# Substitutions in a minibinder against 3-hydroxyacyl-ACP dehydratase

This site on 3-hydroxyacyl-ACP dehydratase from Desulfuromonadia posed a mixed chemical problem: a binder had to cover hydrophobic side chains while satisfying nearby charges and the backbone groups of a strand. All structures and binding outcomes described here were computed, and none came from an assay.

Target sequence: MGAAAMTTDLTLPMPARLLIPHRPPMQLVERLLSYADQAGEVEALFPADSLLAAADGTLDGVALVELLAQGYAVIKGYDDLLQGKEISKGYLVGLRKLRLTGTARTGERLLVRIRTVGSFEGFAVAEGEVERDGAVVASGTLKLWIVGDAAGEAA

Starting 74-residue minibinder: NKIKELIEEFTKKIRKIIDDPEIAERAIKLGKRLIKAYPEKPSEEIFEDLKKMPSHFSLAAILASLLYEYLKKQ

Folding the sequences together gives this model.
């Protein structure tokens, strides 16, 4: 069932599939857990049959970089809906200051913390980290281009 | 063949997006695994899912865009 932006129940936590277009097997984020002031916490998990995992269920830490990106997409989608807008489209244009300090396994629940730290005329910068059992296993800065409107109007 | 062109275009985009070259090469290697594992004749549902992702803030979206264009030509 699809939801129009104006009719979507925005009570948190909510499924990520209502906020981003990614679907299995590309969808790696499960739920938006919390949101305030362009920052949020997103639940993520690599499914047991993930194409990104080795046969023993381990993931190269580089797979965690995608969680930063999908985490941003989730909080941006939620912000759009809060403003009564349709979910924005846009592009990942940069990943900077990436630090991969750990790994993960399929089936482990991960926490993605994302915050938008600046925006100007469609360009946005966000910072994020991925936690596993309370420890940061990946972090970085995202540079994004948001298509088609006043996407940079987020407070 | 055309899968090589897909891999080349993915490689170019990743190197442009990720400034750390060692991390970029790891991401490219992982993406190649996904490209090679993807079904040559996806179901209609999978094809429609790929169509919806291209402009949405992630490396998976980039990959989906390139896969969609490749598969559309089959």
């Amino acid at each position: 069932m699809g939801a129009a932006a104006m009719t979507t129940d925005l009570t948190l936590p909510m499924p990520a599939r209502l906020l981003i277009p990614h679907r299995p097997p590309m969808q790696l984020v499960e739920r938006l857990l919390s949101y305030a002031d362009q920052a949020g916490e997103v639940e993520a998990l690599f499914p047991a049959d993930s194409l990104l995992a080795a046969a023993d269920g381990t993931l190269d830490g580089v797979a965690l970089v995608e969680l930063l990106a999908q985490g941003y997409a989730v909080i941006k989608g939620y912000d759009d809906l809060l403003q009564g807008k349709e979910i924005s489209k846009g592009y990942l244009v940069g990943l900077r200051k990436l630090r991969l300090t750990g790994t993960a396994r399929t089936g482990e629940r991960l926490l993605v913390r994302i915050r938008t730290v600046g925006s100007f005329e469609g360009f946005a910068v966000a910072e994020g980290e991925v936690e596993r059992d309370g420890a940061v296993v990946a972090s970085g800065t995202l540079k994004l281009w948001i298509v088609g409107d006043a996407a940079g109007e987020a407070a | 063949n055309k899968i090589k062109e897909l891999i080349e275009e993915f490689t170019k985009k990743i190197r442009k997006i990720i400034d750390d070259p060692e991390i970029a090469e790891r991401a490219i290697k992982l993406g190649k695994r996904l490209i090679k594992a993807y079904p040559e004749k996806p179901s209609e549902e999978i094809f429609e899912d790929l169509k919806k992702m291209p402009s949405h803030f992630s490396l998976a979206a980039i990959l989906a865009s390139l896969l969609y264009e490749y598969l559309k030509k089959q």

Each mutant was made from the best design so far and compared with it, and its substitutions were kept only where stated.

(1) The first mutant had glutamine in place of Phe57, a binder loop residue nestled among target residues including Tyr72, Ala73, Leu144 and Ile146. Predicted binding was essentially unchanged. Glutamine lost most of the ring's contacts, but new backbone hydrogen bonds from the loop to target Gly90 and Leu92 may have compensated.

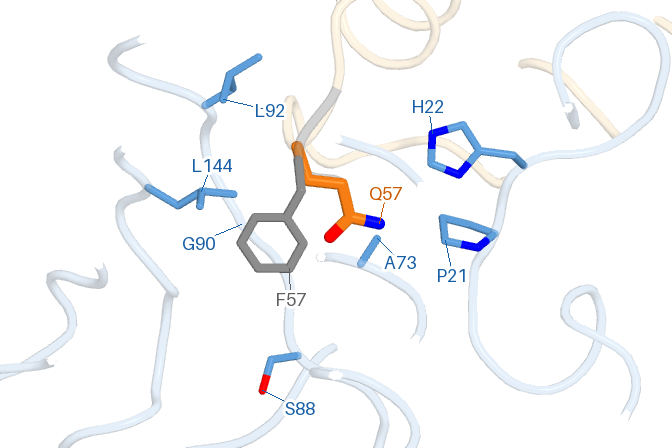
Glutamine (orange) in place of Phe57 (gray), with target residues including Ala73, Gly90 and Leu144 in blue. In every panel, a dashed line is a polar contact in that particular model; only those that persist from model to model count as bonds in the text.

(2) Valine in place of Ala27, which touched target Val62 from helix 2, was paired with glutamine in place of Phe57. The pair was predicted to leave binding about level. Valine kept the Val62 contact, suggesting room for a branched side chain, while glutamine hydrogen-bonded to the target backbone at Ser88 and Gly90.

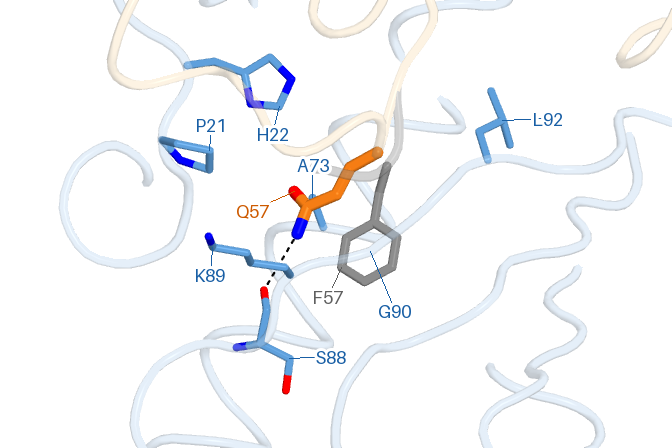
Glutamine in place of Phe57, near target Ser88, Lys89 and Gly90.

(3) Alanine in place of Leu50 accompanied methionine in place of Leu63. The former leucine had grazed target Met26, and the latter had rested against it. The combination was predicted to diminish binding. Neither replacement contacted the target steadily, probably leaving Met26 less well covered.

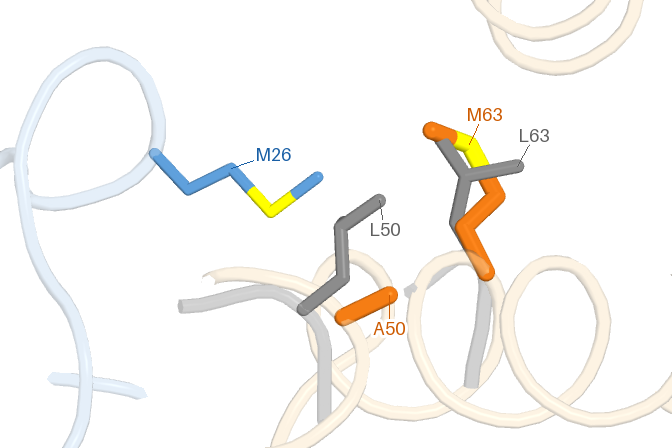
Methionine in place of Leu63 and alanine in place of Leu50, with target Met26.

(4) Tyrosine was put in place of Ile23, Ser55 and Leu59, which had contacted the target's Leu98 and Leu100, Lys89 and Tyr91, and Leu92 and Leu95, respectively. Predicted binding diminished. Binder Tyr55 lacked serine's hydrogen bond to target Tyr91, and Tyr59 left the strand leucines for target Val65 and Glu66. Either loss could have contributed.

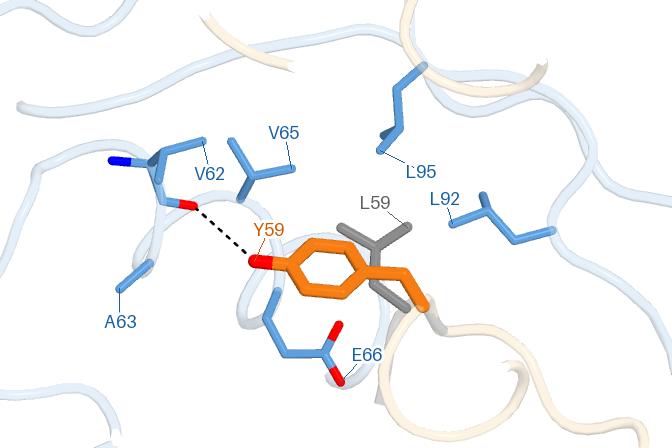
Tyrosine in place of Leu59, among target Val65, Glu66, Leu92 and Leu95.

(5) This mutant carried glutamine in place of Asp19, isoleucine in place of Leu30 and valine in place of Leu67. The originals had, respectively, formed a salt bridge with target Arg96, touched Leu52 and Val62, and brushed Met26. The set was predicted to diminish binding sharply. The salt bridge vanished and Ile30 exchanged target Leu52 for Asp60, so lost charge pairing and poorer hydrophobic packing were both plausible causes.

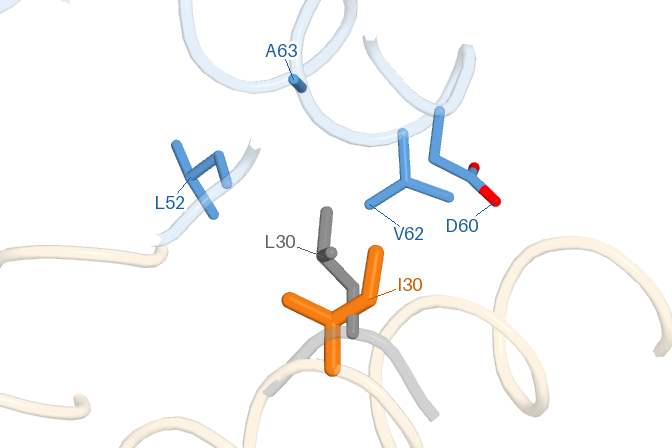
Isoleucine in place of Leu30, near target Leu52, Asp60 and Val62.

(6) Phenylalanine stood in place of Ile17, a helix 1 residue that lay along target Leu92 to Leu95 and hydrogen-bonded through its backbone to Leu95 and Arg96. Predicted binding diminished greatly. The ring touched only target Val93 and those bonds disappeared, suggesting that it was too bulky to sit against the strand.

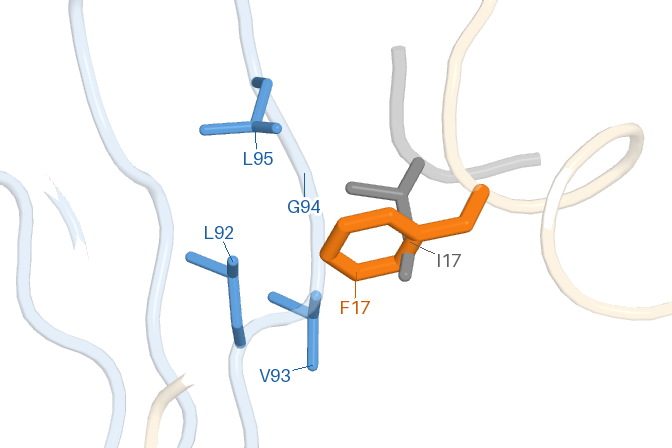
Phenylalanine in place of Ile17, beside target Leu92 to Leu95.

(7) Leucine in place of Ala37, at the fringe of target Leu51, made little difference to predicted binding. The longer side chain still only skimmed Leu51 and apparently buried little extra surface.

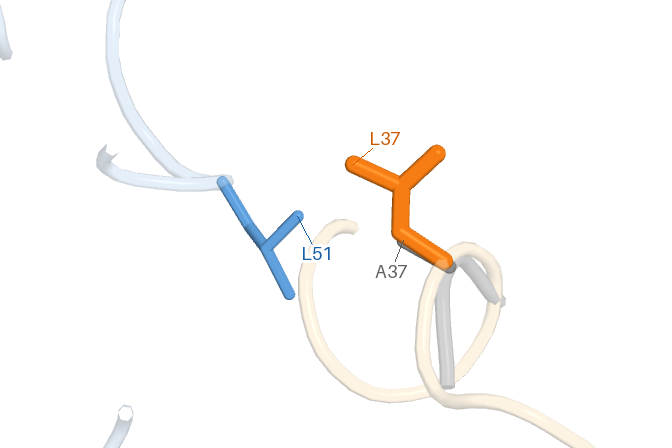
Leucine in place of Ala37, with target Leu51.

(8) Valine was introduced in place of Ile17, Arg26 and Ala61. Ile17 had lined the target strand, Arg26 had formed a salt bridge with target Asp60, and Ala61 had grazed target His22. Together they were predicted to diminish binding severely. The mutant could not be placed reliably on the target, so contacts could not explain the result.

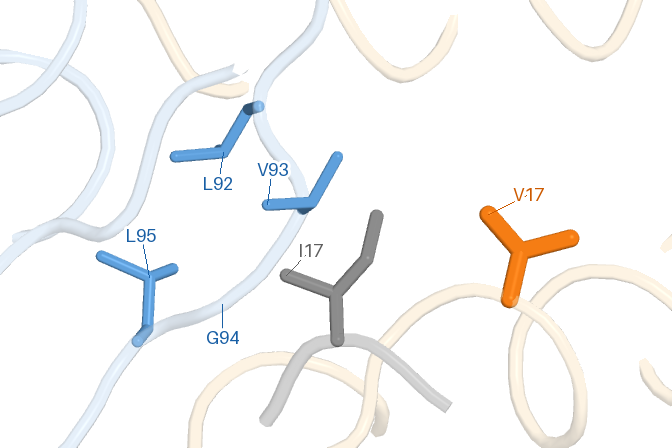
Valine in place of Ile17, laid onto the earlier design's pose beside target Leu92 to Leu95.

(9) Tyrosine in place of both Ile23 and Arg26 came with isoleucine in place of Phe57. The old residues' target partners had included Leu98, Asp60 and Tyr72, respectively. Predicted binding was greatly diminished. No dependable bound arrangement emerged, and the cause remained unresolved.

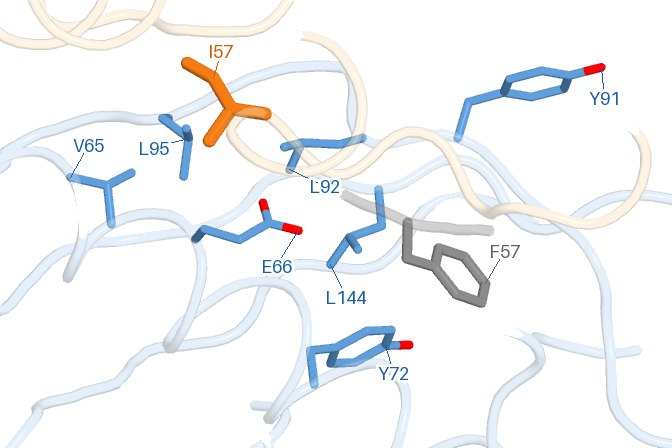
Isoleucine in place of Phe57, laid onto the earlier design's pose near target Tyr72, Tyr91 and Leu144.

(10) With glutamate in place of Lys52, which just reached target Pro21 from helix 3, predicted binding stayed about the same. Glutamate was equally peripheral, which probably explained why reversing the charge mattered little.

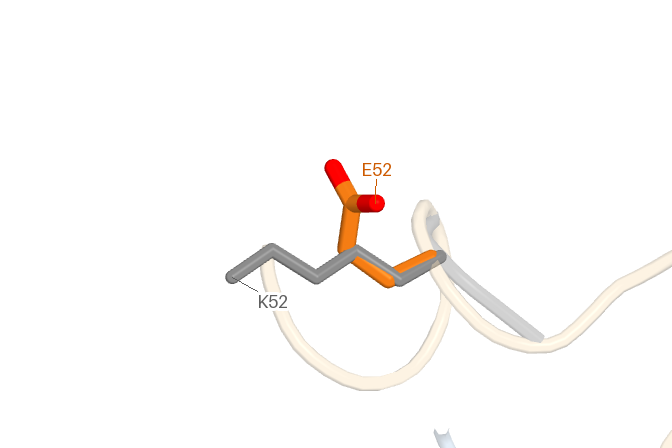
Glutamate in place of Lys52, with no target residue close enough to be drawn.

(11) The substitutions were lysine in place of Arg33, tyrosine in place of His56 and histidine in place of Phe57. Arg33 had skirted target Leu51 to Ala53, His56 had contacted target Pro21, Ser88 and Gly90, and Phe57 had occupied the pocket by target Tyr72. Predicted binding held steady. His57 made fewer contacts, perhaps offset by new hydrogen bonds to the target backbone, from Lys33 to Ala53 and from Tyr56 to Leu92.

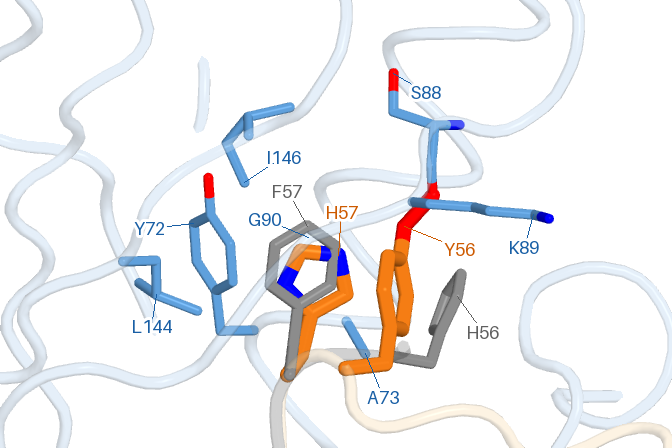
Histidine in place of Phe57 and tyrosine in place of His56, near target Tyr72, Lys89 and Leu144.

(12) Tyrosine in place of the strand-facing Ile17 was combined with threonine in place of Ser55, a hydrogen-bond partner of target Tyr91. This was predicted to diminish binding steeply. The bound position was uncertain, although mutant 6 suggested that an aromatic ring at position 17 fitted poorly.

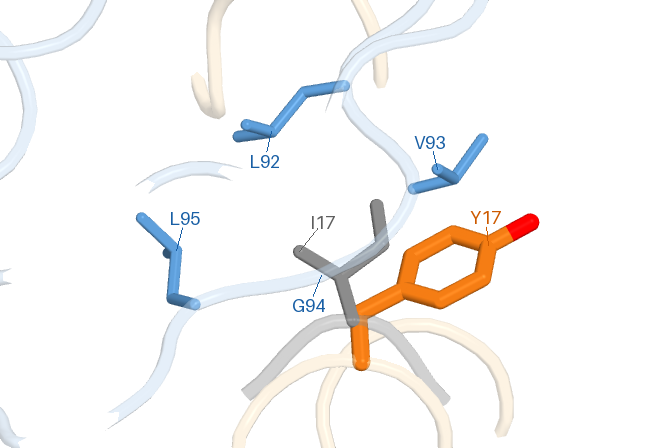
Tyrosine in place of Ile17, with target Leu92 to Leu95.

(13) Glycine went in place of His56, which had leaned on target Pro21 and hydrogen-bonded to the backbone of Ser88 and Gly90. The substitution was predicted to boost binding and was kept. Glycine itself made only glancing contacts, but binder Ser58 now reached target Ala69, and the Phe57 backbone bonded to target Gly90. Glycine's conformational freedom may have let its neighbours settle more closely.

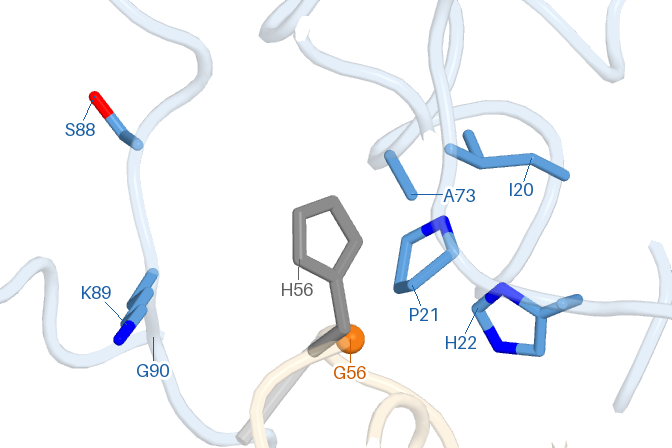
Glycine in place of His56, near target Pro21, His22 and Gly90.

(14) Tyrosine in place of the lightly engaged Gly56 was joined by histidine in place of the pocket-filling Phe57. Predicted binding diminished. Tyr56 contacted target Pro21, Lys89 and Gly90, while His57 lost target partners including Lys76, Tyr91 and Ile146. A less pliable loop, a more polar ring, or both could have been responsible.

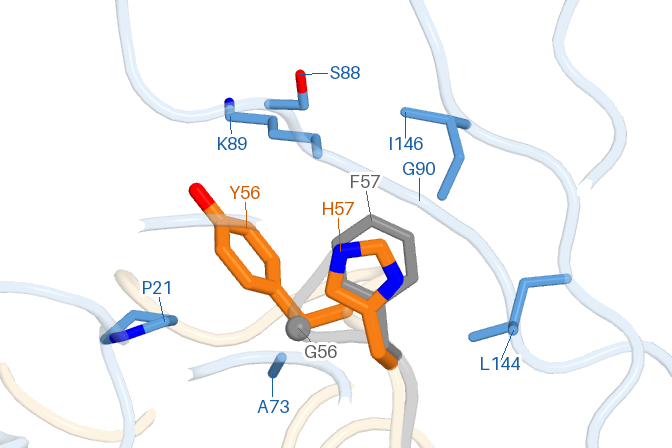
Histidine in place of Phe57 and tyrosine in place of Gly56, near target Pro21, Gly90 and Ile146.

(15) This mutant had glutamate in place of Lys4, which lacked lasting target contacts, and isoleucine in place of Leu34, which sat against target Leu51 and Leu52. Together they were predicted to boost binding, and both were carried forward. Ile34 kept the same partners, and binder Ala60 gained packing against target Glu66. These small shifts did not reveal which substitution mattered.

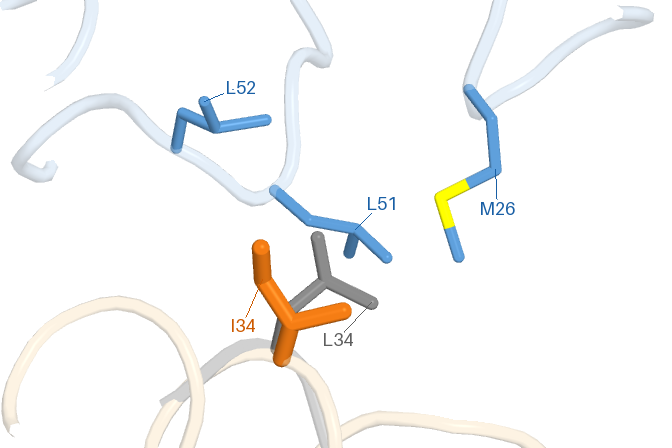
Isoleucine in place of Leu34, with target Met26, Leu51 and Leu52.

(16) Valine in place of Ile17, against the target strand, came with glutamate in place of Lys52 and alanine in place of Pro54. Lys52 had brushed target Pro21, and Pro54 had brushed target Gly90 and Tyr91. A predicted boost in binding made this the best design so far. Valine preserved isoleucine's packing and backbone hydrogen bonds, while the other replacements stayed peripheral. The contacts did not explain the gain, and Glu52 alone had been neutral in mutant 10.

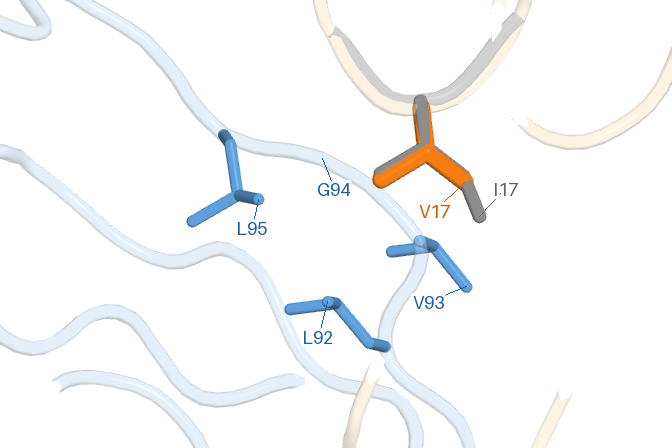
Valine in place of Ile17, beside target Leu92 to Leu95.

(17) Valine in place of Ile34, which touched target Leu51 and Leu52, left predicted binding much as it was. It exchanged Leu52 for target Met26, apparently an even trade of hydrophobic partners.

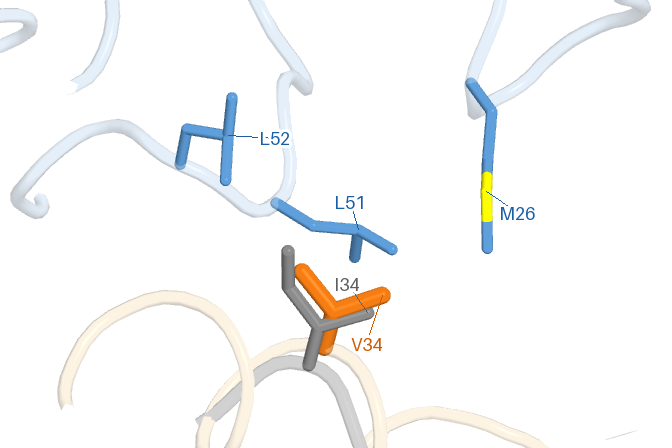
Valine in place of Ile34, with target Met26, Leu51 and Leu52.

(18) Phenylalanine in place of Leu30 was combined with lysine in place of Ala60 and valine in place of Leu63. Leu30 had touched target Leu52 and Ala63, Ala60 had contacted target Met26 and Glu66, and Leu63 had grazed Met26. The set was predicted to diminish binding. Lys60 added hydrogen bonds to the target backbone at Pro25 and Met26, but binder Arg26 and Ile34 lost their packing, suggesting that added bulk displaced helix 2.

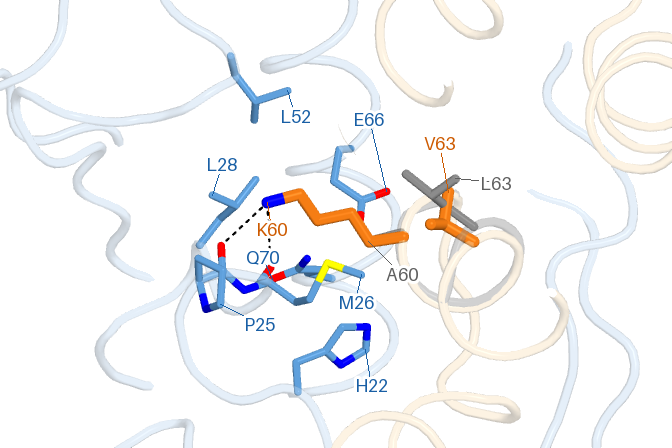
Lysine in place of Ala60 and valine in place of Leu63, near target Pro25, Met26 and Glu66.

(19) Tryptophan in place of Asp19, the salt-bridge partner of target Arg96, accompanied leucine in place of Glu52, at the edge of target Pro21. Predicted binding was diminished. The new leucine met target Pro21 and Arg23, but Arg96 lost its salt bridge and its hydrogen bond with binder Val17, which probably outweighed the added packing.

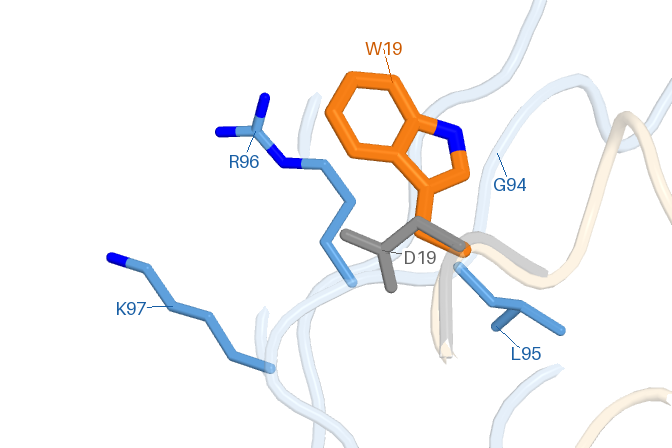
Tryptophan in place of Asp19, near target Leu95, Arg96 and Lys97.

Mutant 16 was the best design overall. It carried Glu4, Val17, Ile34, Glu52, Ala54 and Gly56, which together were predicted to boost binding greatly over the start, and its interface was modelled with confidence.

Final sequence: NKIEELIEEFTKKIRKVIDDPEIAERAIKLGKRIIKAYPEKPSEEIFEDLKEMASGFSLAAILASLLYEYLKKQ

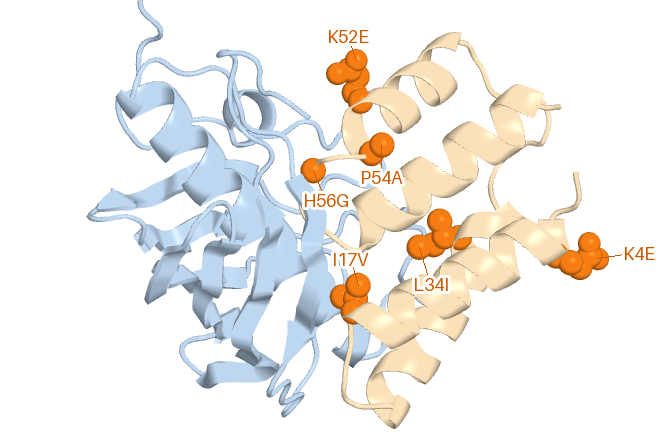
The final complex, with the target pale blue, the binder pale orange and side chains that differ from the start as orange spheres.

For this target, the predictions favored a compact branched side chain at binder position 17, with its backbone bonded to target Leu95 and Arg96. They also favored glycine at 56, beside Phe57 in the pocket around target Tyr72, although glutamine at 57 was tolerated in the starting loop. Aliphatic residues at binder positions 23, 30, 34 and 59 covered target leucines, while Tyr38, Met53 and Ala60 surrounded target Met26. The polar anchors were binder Asp19 with target Arg96, Arg26 with target Asp60, and Ser58 and the backbone of 59 and 60 with target Glu66.

The clearest feature to avoid was an aromatic ring at position 17. Less certainly, because those substitutions came in groups, the predictions also disfavored removing either salt bridge, uncovering target Met26, or placing bulky side chains at binder positions 30, 59 and 60.